The binder covered a largely helical, acid-rich surface of RNase HI from Bacteroidota, where glutamates lay among patches of hydrophobic side chains and an adjoining loop offered backbone groups for hydrogen bonding. All the structures and binding outcomes described here came from computation, and none was measured.

Target sequence: MKGEICASSPPTGGVRGLFIDGSVNNHLKVGYGAALLLSENEYSLLNLKERIVIQKFVDTSSTKLELQTFIWAIEELVDSAQKVVIYTDSQNIIGLPGRRKTLEENDFHSKKGKLLNHHALYLEFFEVLDSIDCEFVKVKGHKVGRDKDFIDDIFSMVDRAARKAIRDLN

Starting sequence of the 83-residue minibinder: MAEEFDAKRYFQVFSRLRSRYRRGEPVSDADVERVLRIVEEGDRLLAALIAAAGGKDPRLNVRARRVKRQIERARKLLAKVRQ

The two are predicted to dock like this:
């Protein structure tokens, strides 16, 4: 049920929109997750950038950070009584529910019998996913000019906030 | 002890109180008491999960870490609510 949906308009009917992205400095192994949670009447606010929440993660990587950001954003921002649409550009996150059966059948071990490096984060991801009612929407890049929509603009703000947090480390 | 713990239910109770607090809305004594019970039950459950895991069960270890995180978040919220 929880899979990829491509939509260009904000959710309505009390459904919240959660925008998540992250950025990592691979040399320092430090990353930042960024999140923005909006109700249907908040998409037109002028101060959206100020509402973006940032979280630092140490000893991380690009793949690890994507999972950490999802878990953190849900636990930090989401009221579980409301359905949420999750906007992300991460195919790994969007595809992870579809991998669940195989991962669970293999008890989170590789074909060589080794426990997967991120097994704990996969388990946490599924626990968090089970605690909310959500849909994923993949934000596709490479839209230019007139093809950019309102959702793309908001996602870009979140992406830039994560990248700024990394740049400010220097 | 463990029969009443439900991570989904605890998250629902906690997130509702947090939402009210963040909006500046009145936080009822009943909501505060529910979160206090979560912390008390969570401490007991955490000890039981650690013992049952024996340090070797990844699922129980992950669950223990999440319970611990939920307790820590609940304590922080209660401290803010009382200020």
């Amino acid at each position: 049920m929880k899979g990829e949906i491509c939509a260009s308009s904000p959710p309505t009917g009390g459904v919240r929109g959660l925008f998540i992205d992250g950025s990592v400095n691979n040399h320092l192994k430090v990353g930042y997750g960024a999140a923005l949670l909006l109700s249907e009447n908040e998409y037109s606010l002028l101060n959206l950038k100020e509402r973006i929440v940032i979280q630092k993660f140490v000893d991380t990587s690009s793949t690890k950070l994507e999972l950490q950001t999802f878990i953190w954003a849900i636990e930090e921002l989401v009221d579980s009584a409301q359905k949420v649409v999750i906007y992300t550009d991460s195919q790994n996150i969007i595809g992870l529910p579809g991998r669940r059966k195989t991962l669970e059948e293999n008890d989170f071990h590789s074909k060589k019998g080794k426990l997967l490096n991120h097994h704990a984060l996969y388990l946490e991801f599924f626990e968090v996913l089970d605690s909310i009612d959500c849909e994923f929407v993949k934000v596709k890049g490479h839209k230019v000019g007139r093809d950019k929509d309102f959702i793309d603009d908001i996602f870009s703000m979140v992406d830039r906030a994560a990248r700024k947090a990394i740049r400010d480390l220097n | 002890m463990a029969e009443e713990f439900d991570a989904k239910r605890y998250f629902q109770v906690f997130s509702r109180l947090r939402s009210r607090y963040r909006r500046g809305e009145p936080v009822s004594d009943a909501d505060v008491e529910r979160v206090l019970r979560i912390v008390e039950e969570g401490d007991r459950l955490l000890a039981a999960l650690i013992a049952a895991a024996g340090g070797k069960d990844p699922r129980l270890n992950v669950r223990a870490r999440r319970v611990k995180r939920q307790i820590e978040r609940a304590r922080k919220l209660l401290a803010k609510v009382r200020q």

Two of the binder's three helices met the target. On helix 1, F11 packed against target I74, E75 and S80, while S15, R18 and R22 hydrogen-bonded to the target backbone between E75 and S80. On helix 3, V62 rested on target A120, L123 and E124, and R66, R69 and R73 formed salt bridges with target glutamates. Each new design was made from, and compared with, the best one so far, called the baseline.

The first design combined F11->R and Q12->R on helix 1, and it ranked lower than the baseline. F11 had lain against target I74, E75 and S80, whereas Q12 had only grazed S80. The variant could not be placed reliably on the target. Trading an aromatic ring for a charged group may have spoiled the packing, though the two changes were not separated.

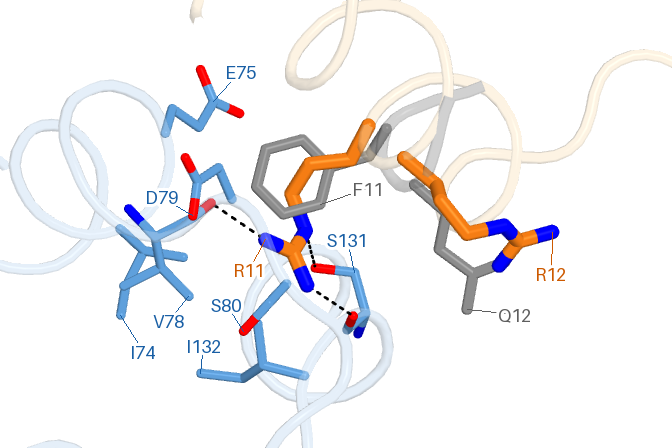
F11->R and Q12->R, with old side chains in gray, new ones in orange, and target residues including I74, E75 and S80 in blue. Each close-up shows one of several predicted models, with close polar atoms joined by dashes; the description keeps to bonds found in a majority of the models.

With Q12->K and R23->A, also on helix 1, the design ranked far lower. Q12 had made only a glancing contact with target S80, and R23 had no lasting partner on the target. No dependable binding pose emerged, and such sparse contacts did not explain so large a drop.

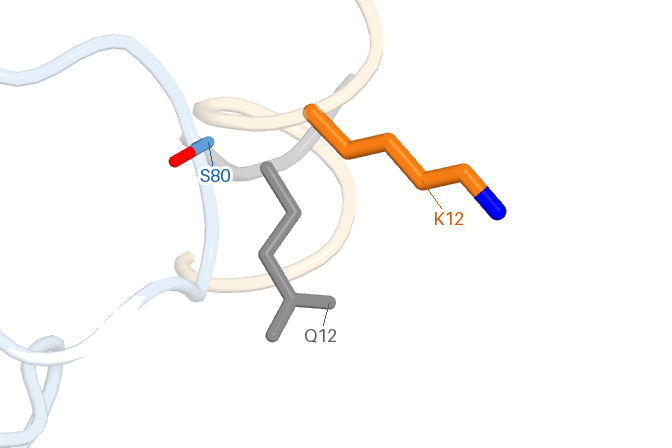
Q12->K beside target S80.

P58->V, on helix 3, ranked higher. Proline had scarcely reached target H119 and L123, but valine packed against both. Its branched, nonpolar side chain likely extended the hydrophobic contact already made by binder V62, one turn along the helix. This design became the baseline.

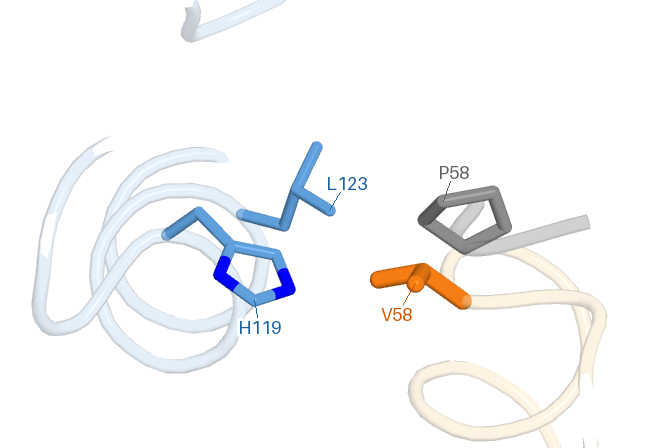
P58->V with target H119 and L123.

Further along helix 3, R66->F left the ranking about level. Arginine had packed against target E127 and V128 and formed a salt bridge with E127, of which phenylalanine kept only the E127 packing. Elsewhere, binder F11 shifted from target E75 and S80 to I132, and binder S15 lost its hydrogen bond to S80. Binder V58 reached target L115, and binder Q70 gained a hydrogen bond to target E75. Gains and losses may have cancelled, and the baseline kept R66.

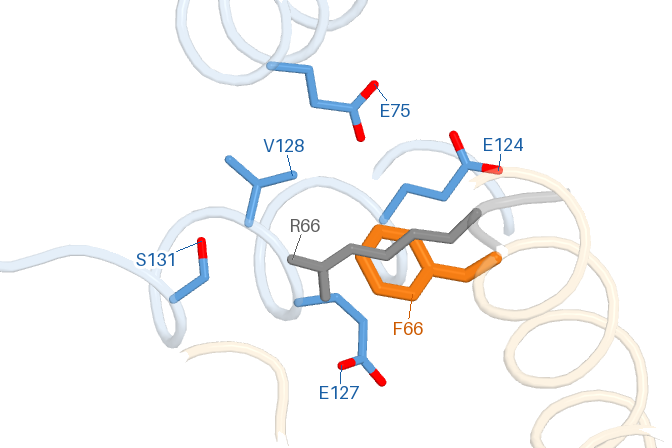
R66->F among target E75, E124, E127, V128 and S131.

R66->K ranked far lower. Although lysine preserved the positive charge that had paired with target E127, the design had no well-defined position on the target. Charge alone was apparently insufficient here. Arginine and phenylalanine both end in a broad, flat group, and the slender lysine may have packed less well against the target helix.

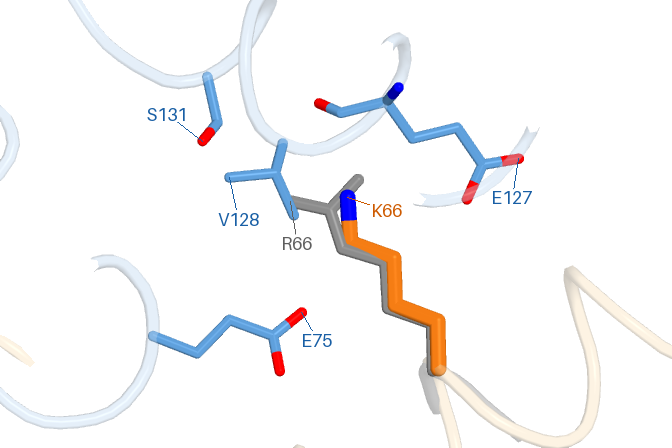
R66->K near target E75, E127, V128 and S131.

Back on helix 1, R22->S ranked lower. Arginine had held target E76 in two ways, through a salt bridge to its side chain and a hydrogen bond to its backbone. Serine, short and uncharged, made no persistent contact, probably because it could not span the gap. Along the same helix, binder K8 also lost its packing against target S131, and binder S19 against target D79.

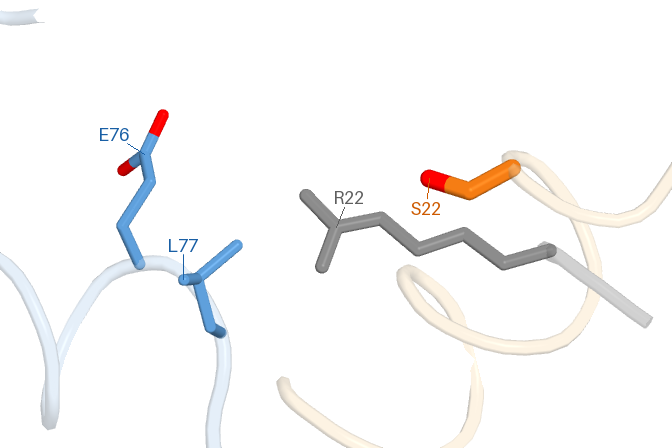
R22->S beside target E76 and L77.

Changing two helix 3 neighbours, R65->Y and R66->Q, gave a design that ranked far lower. R65 had formed a salt bridge with target E124, and R66 with target E127. Neither neutral replacement could supply such a bridge, and no trustworthy pose was found. Removing both charges opposite an acidic helix was a plausible cause, but the share of each was unknown.

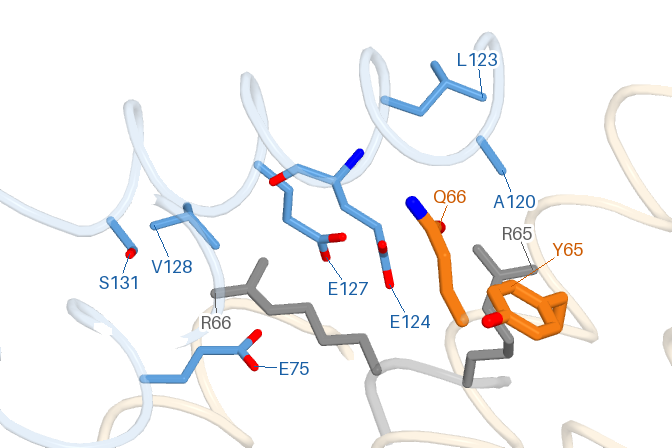
R65->Y and R66->Q facing target residues including E124, E127 and V128.

L36->A, on helix 2, moved the design higher in the ranking. Neither leucine nor alanine engaged the target there, and the one difference at the interface was the loss of the salt bridge between binder R66 and target E127. The contacts therefore did not account for the gain, although a smaller side chain might have altered how the binder's helices settled together. A36 joined V58 in the baseline.

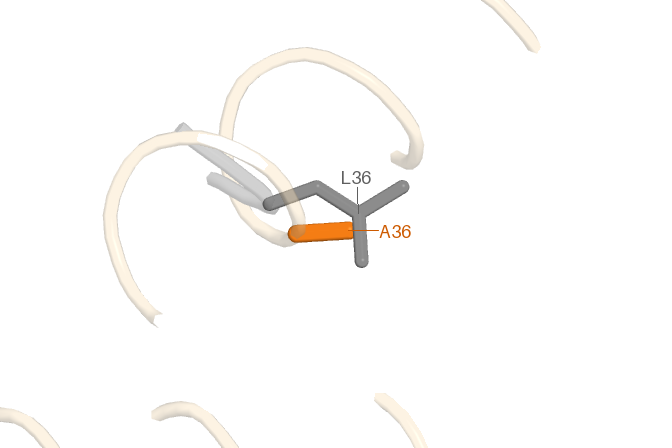
L36->A on helix 2, with no target residue near enough to be drawn.

The next design paired V13->I on helix 1 with A47->P on helix 2, and it ranked higher. Neither position had a regular partner on the target before or after, but binder R66 regained its salt bridge with target E127. Isoleucine adds bulk and proline restricts the backbone, so either could have acted indirectly through the binder's shape. Their effects were not separated, and both were carried into the baseline.

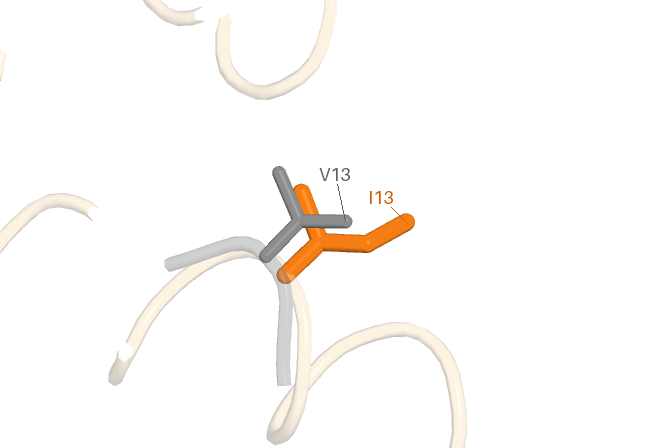
V13->I on helix 1, with no target residue close enough to appear.

Applied to this baseline, R66->F ranked far lower. Arginine had by now bridged to both target E75 and E127 while lying against E127 and V128, and phenylalanine retained only the E127 packing. Binder F11 again slid from target E75 and S80 to I132, and binder K8 lost a hydrogen bond to the backbone of target D130. New contacts from binder Q12 to target A81 and from binder R59 to target E104 evidently did not compensate. A change that had once been neutral may have cost more because the arginine was now doing more.

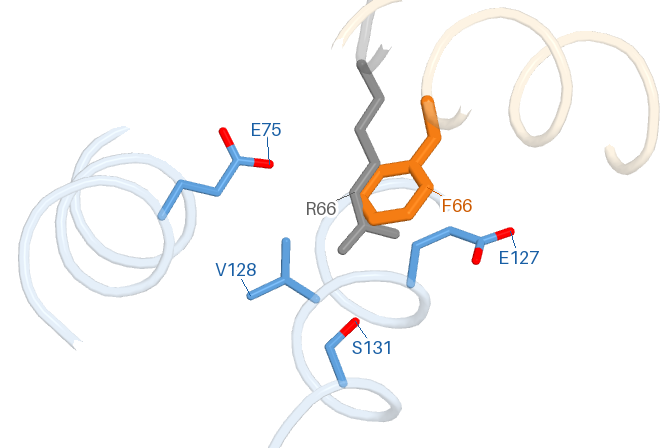
R66->F with target E75, E127, V128 and S131.

R59->E together with V62->I, both on helix 3, ranked far lower. R59 had formed a salt bridge with target D107 and leaned on L123, while V62 had sat against target A120, L123 and E124. The variant's placement on the target was uncertain. Glutamate could have been repelled by D107, and the larger isoleucine could have crowded a snug site, but this design could not distinguish the two explanations.

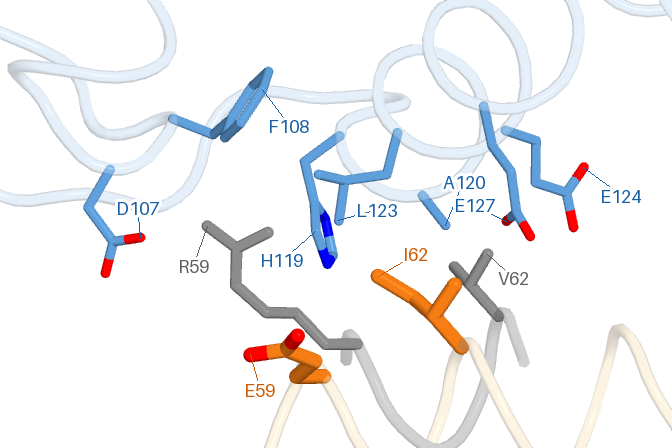
R59->E and V62->I near target residues including D107, A120, L123 and E124.

With R66->S, the design ranked far lower than the baseline. Serine still made a hydrogen bond to target E127, but arginine's salt bridges to target E75 and E127 were gone, as was its packing against E127 and V128. A small polar side chain seemingly covered too little of this surface to replace a large one.

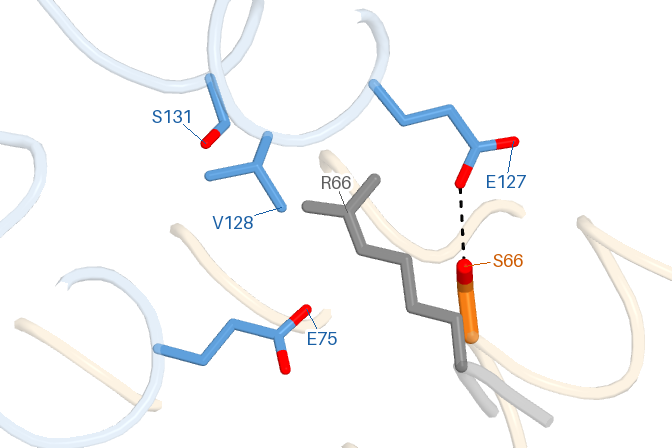
R66->S opposite target E75, E127, V128 and S131.

Combining R66->F with Q70->L, one turn further along helix 3, produced a design that ranked higher. Phenylalanine gave up arginine's salt bridges and its packing against target E127 and V128, and this time lay against target E75. Position 70 had no sustained target contact as either glutamine or leucine. Binder F11 lost touch with target I74, and binder R16 with target A81.

Because R66->F alone had ranked far lower on the same baseline, the difference lay with Q70->L, at least in the company of F66. The target contacts did not show why, but leucine may have supported the neighbouring ring and steered it toward E75. Both changes entered the baseline.

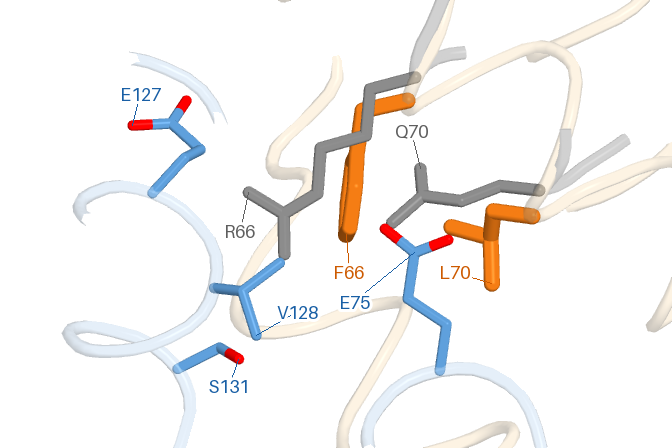
R66->F and Q70->L with target E75, E127, V128 and S131.

Q12->K on helix 1 and A30->E on helix 2 left the ranking essentially unchanged. Glutamine had brushed target S80 and A81, and lysine packed against A81, while position 30 stayed out of the interface. The added contact brought no evident benefit in this pairing, and neither change was kept.

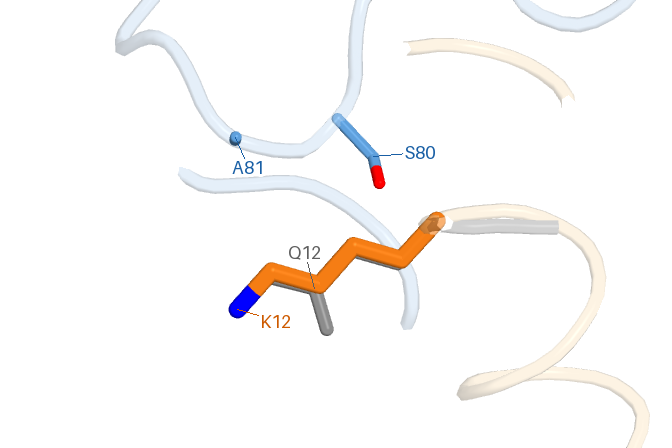
Q12->K next to target S80 and A81.

A design carrying Q12->D and R22->K, both on helix 1, ranked far lower. Lysine kept the hydrogen bond to the backbone of target E76 but lost arginine's salt bridge. Aspartate turned a faint contact with target S80 into a hydrogen bond, binder S19 gained one to target D79, and binder V58 came away from target A120. A looser hold on E76 would agree with the result of R22->S, although placing an aspartate near an acidic surface could also have contributed.

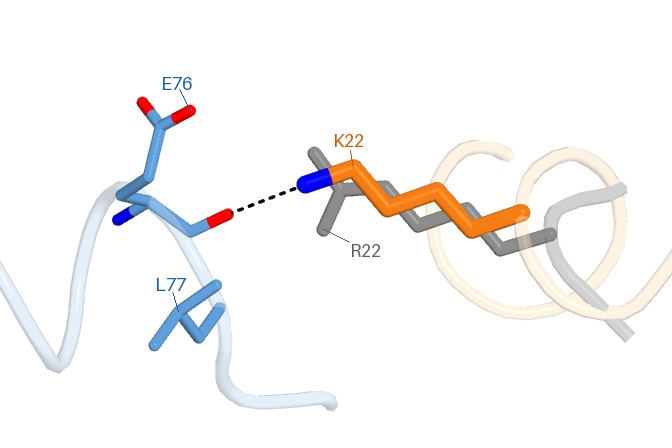
R22->K beside target E76 and L77.

On helix 2, I38->S ranked lower. Neither side chain had a consistent contact with the target, and binder F11 even recovered its packing against target I74, so the interface offered no explanation. Replacing a large hydrophobic residue with a small polar one may have weakened the binder's own fold.

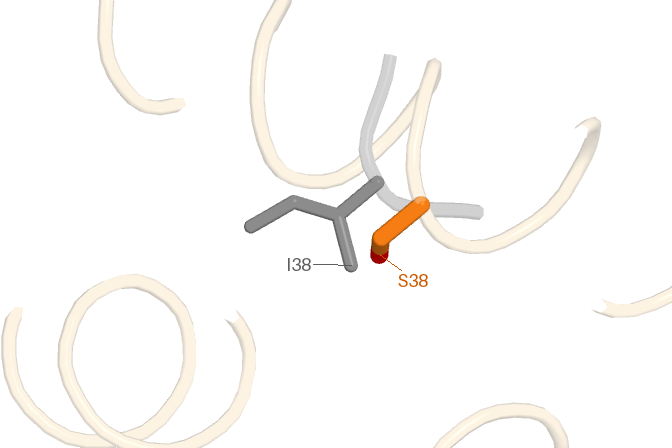
I38->S on helix 2, with no target residue close enough to be shown.

K8->E and R23->Y, toward opposite ends of helix 1, together ranked far lower. K8 had only skimmed target D130 and S131, and R23 had sat close to the like-charged target R16. The variant had no reliable pose. Tyrosine might have been expected to relieve that repulsion, but glutamate could have introduced another near target D130. Neither change was tested alone, so the cause remained open.

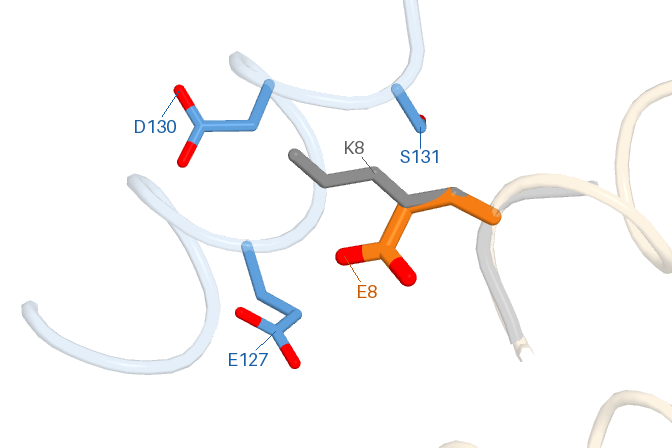
K8->E near target E127, D130 and S131, with the variant laid onto the baseline's pose.

The best design overall was the one that added R66->F and Q70->L to the earlier P58->V, L36->A, V13->I and A47->P. It ranked far higher than the starting design, and its interface was predicted with confidence.

Final sequence: MAEEFDAKRYFQIFSRLRSRYRRGEPVSDADVERVARIVEEGDRLLPALIAAAGGKDVRLNVRARFVKRLIERARKLLAKVRQ

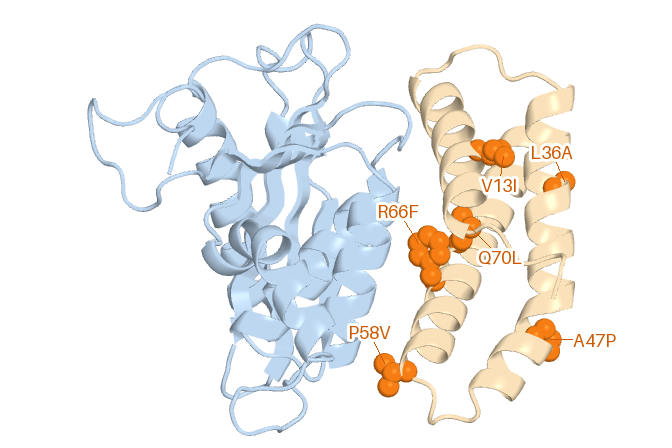
The final complex, with the target in pale blue, the binder in pale orange and the side chains that differ from the start as orange spheres.

Taken together, the predictions favored a binder that met this target's glutamates with arginines. In the final design, binder R22 and R73 paired with target E76, binder R69 and R73 with target E75, binder R65 and R69 with target E124, and binder R63 with target E127. On helix 1, S15, R18 and R22 also hydrogen-bonded to the target backbone. Nonpolar side chains completed the interface, with an aromatic ring at binder position 11 against target E75 and S80, and compact valines at binder positions 58 and 62 on the patch around target A120 and L123. Position 66 did best with a large, flat-ended side chain, either arginine or phenylalanine accompanied by leucine at 70.

The predictions disfavored serine at binder positions 22 and 66, lysine as a stand-in for R66, and serine in place of the hydrophobic I38. Designs that put acidic residues at binder positions 8, 12 or 59, or a charge at 11, also ranked lower, though each carried a second change. Positions away from the target mattered in both directions, and the value of a change depended on the rest of the binder, so the predictions favored judging each side chain together with its neighbours.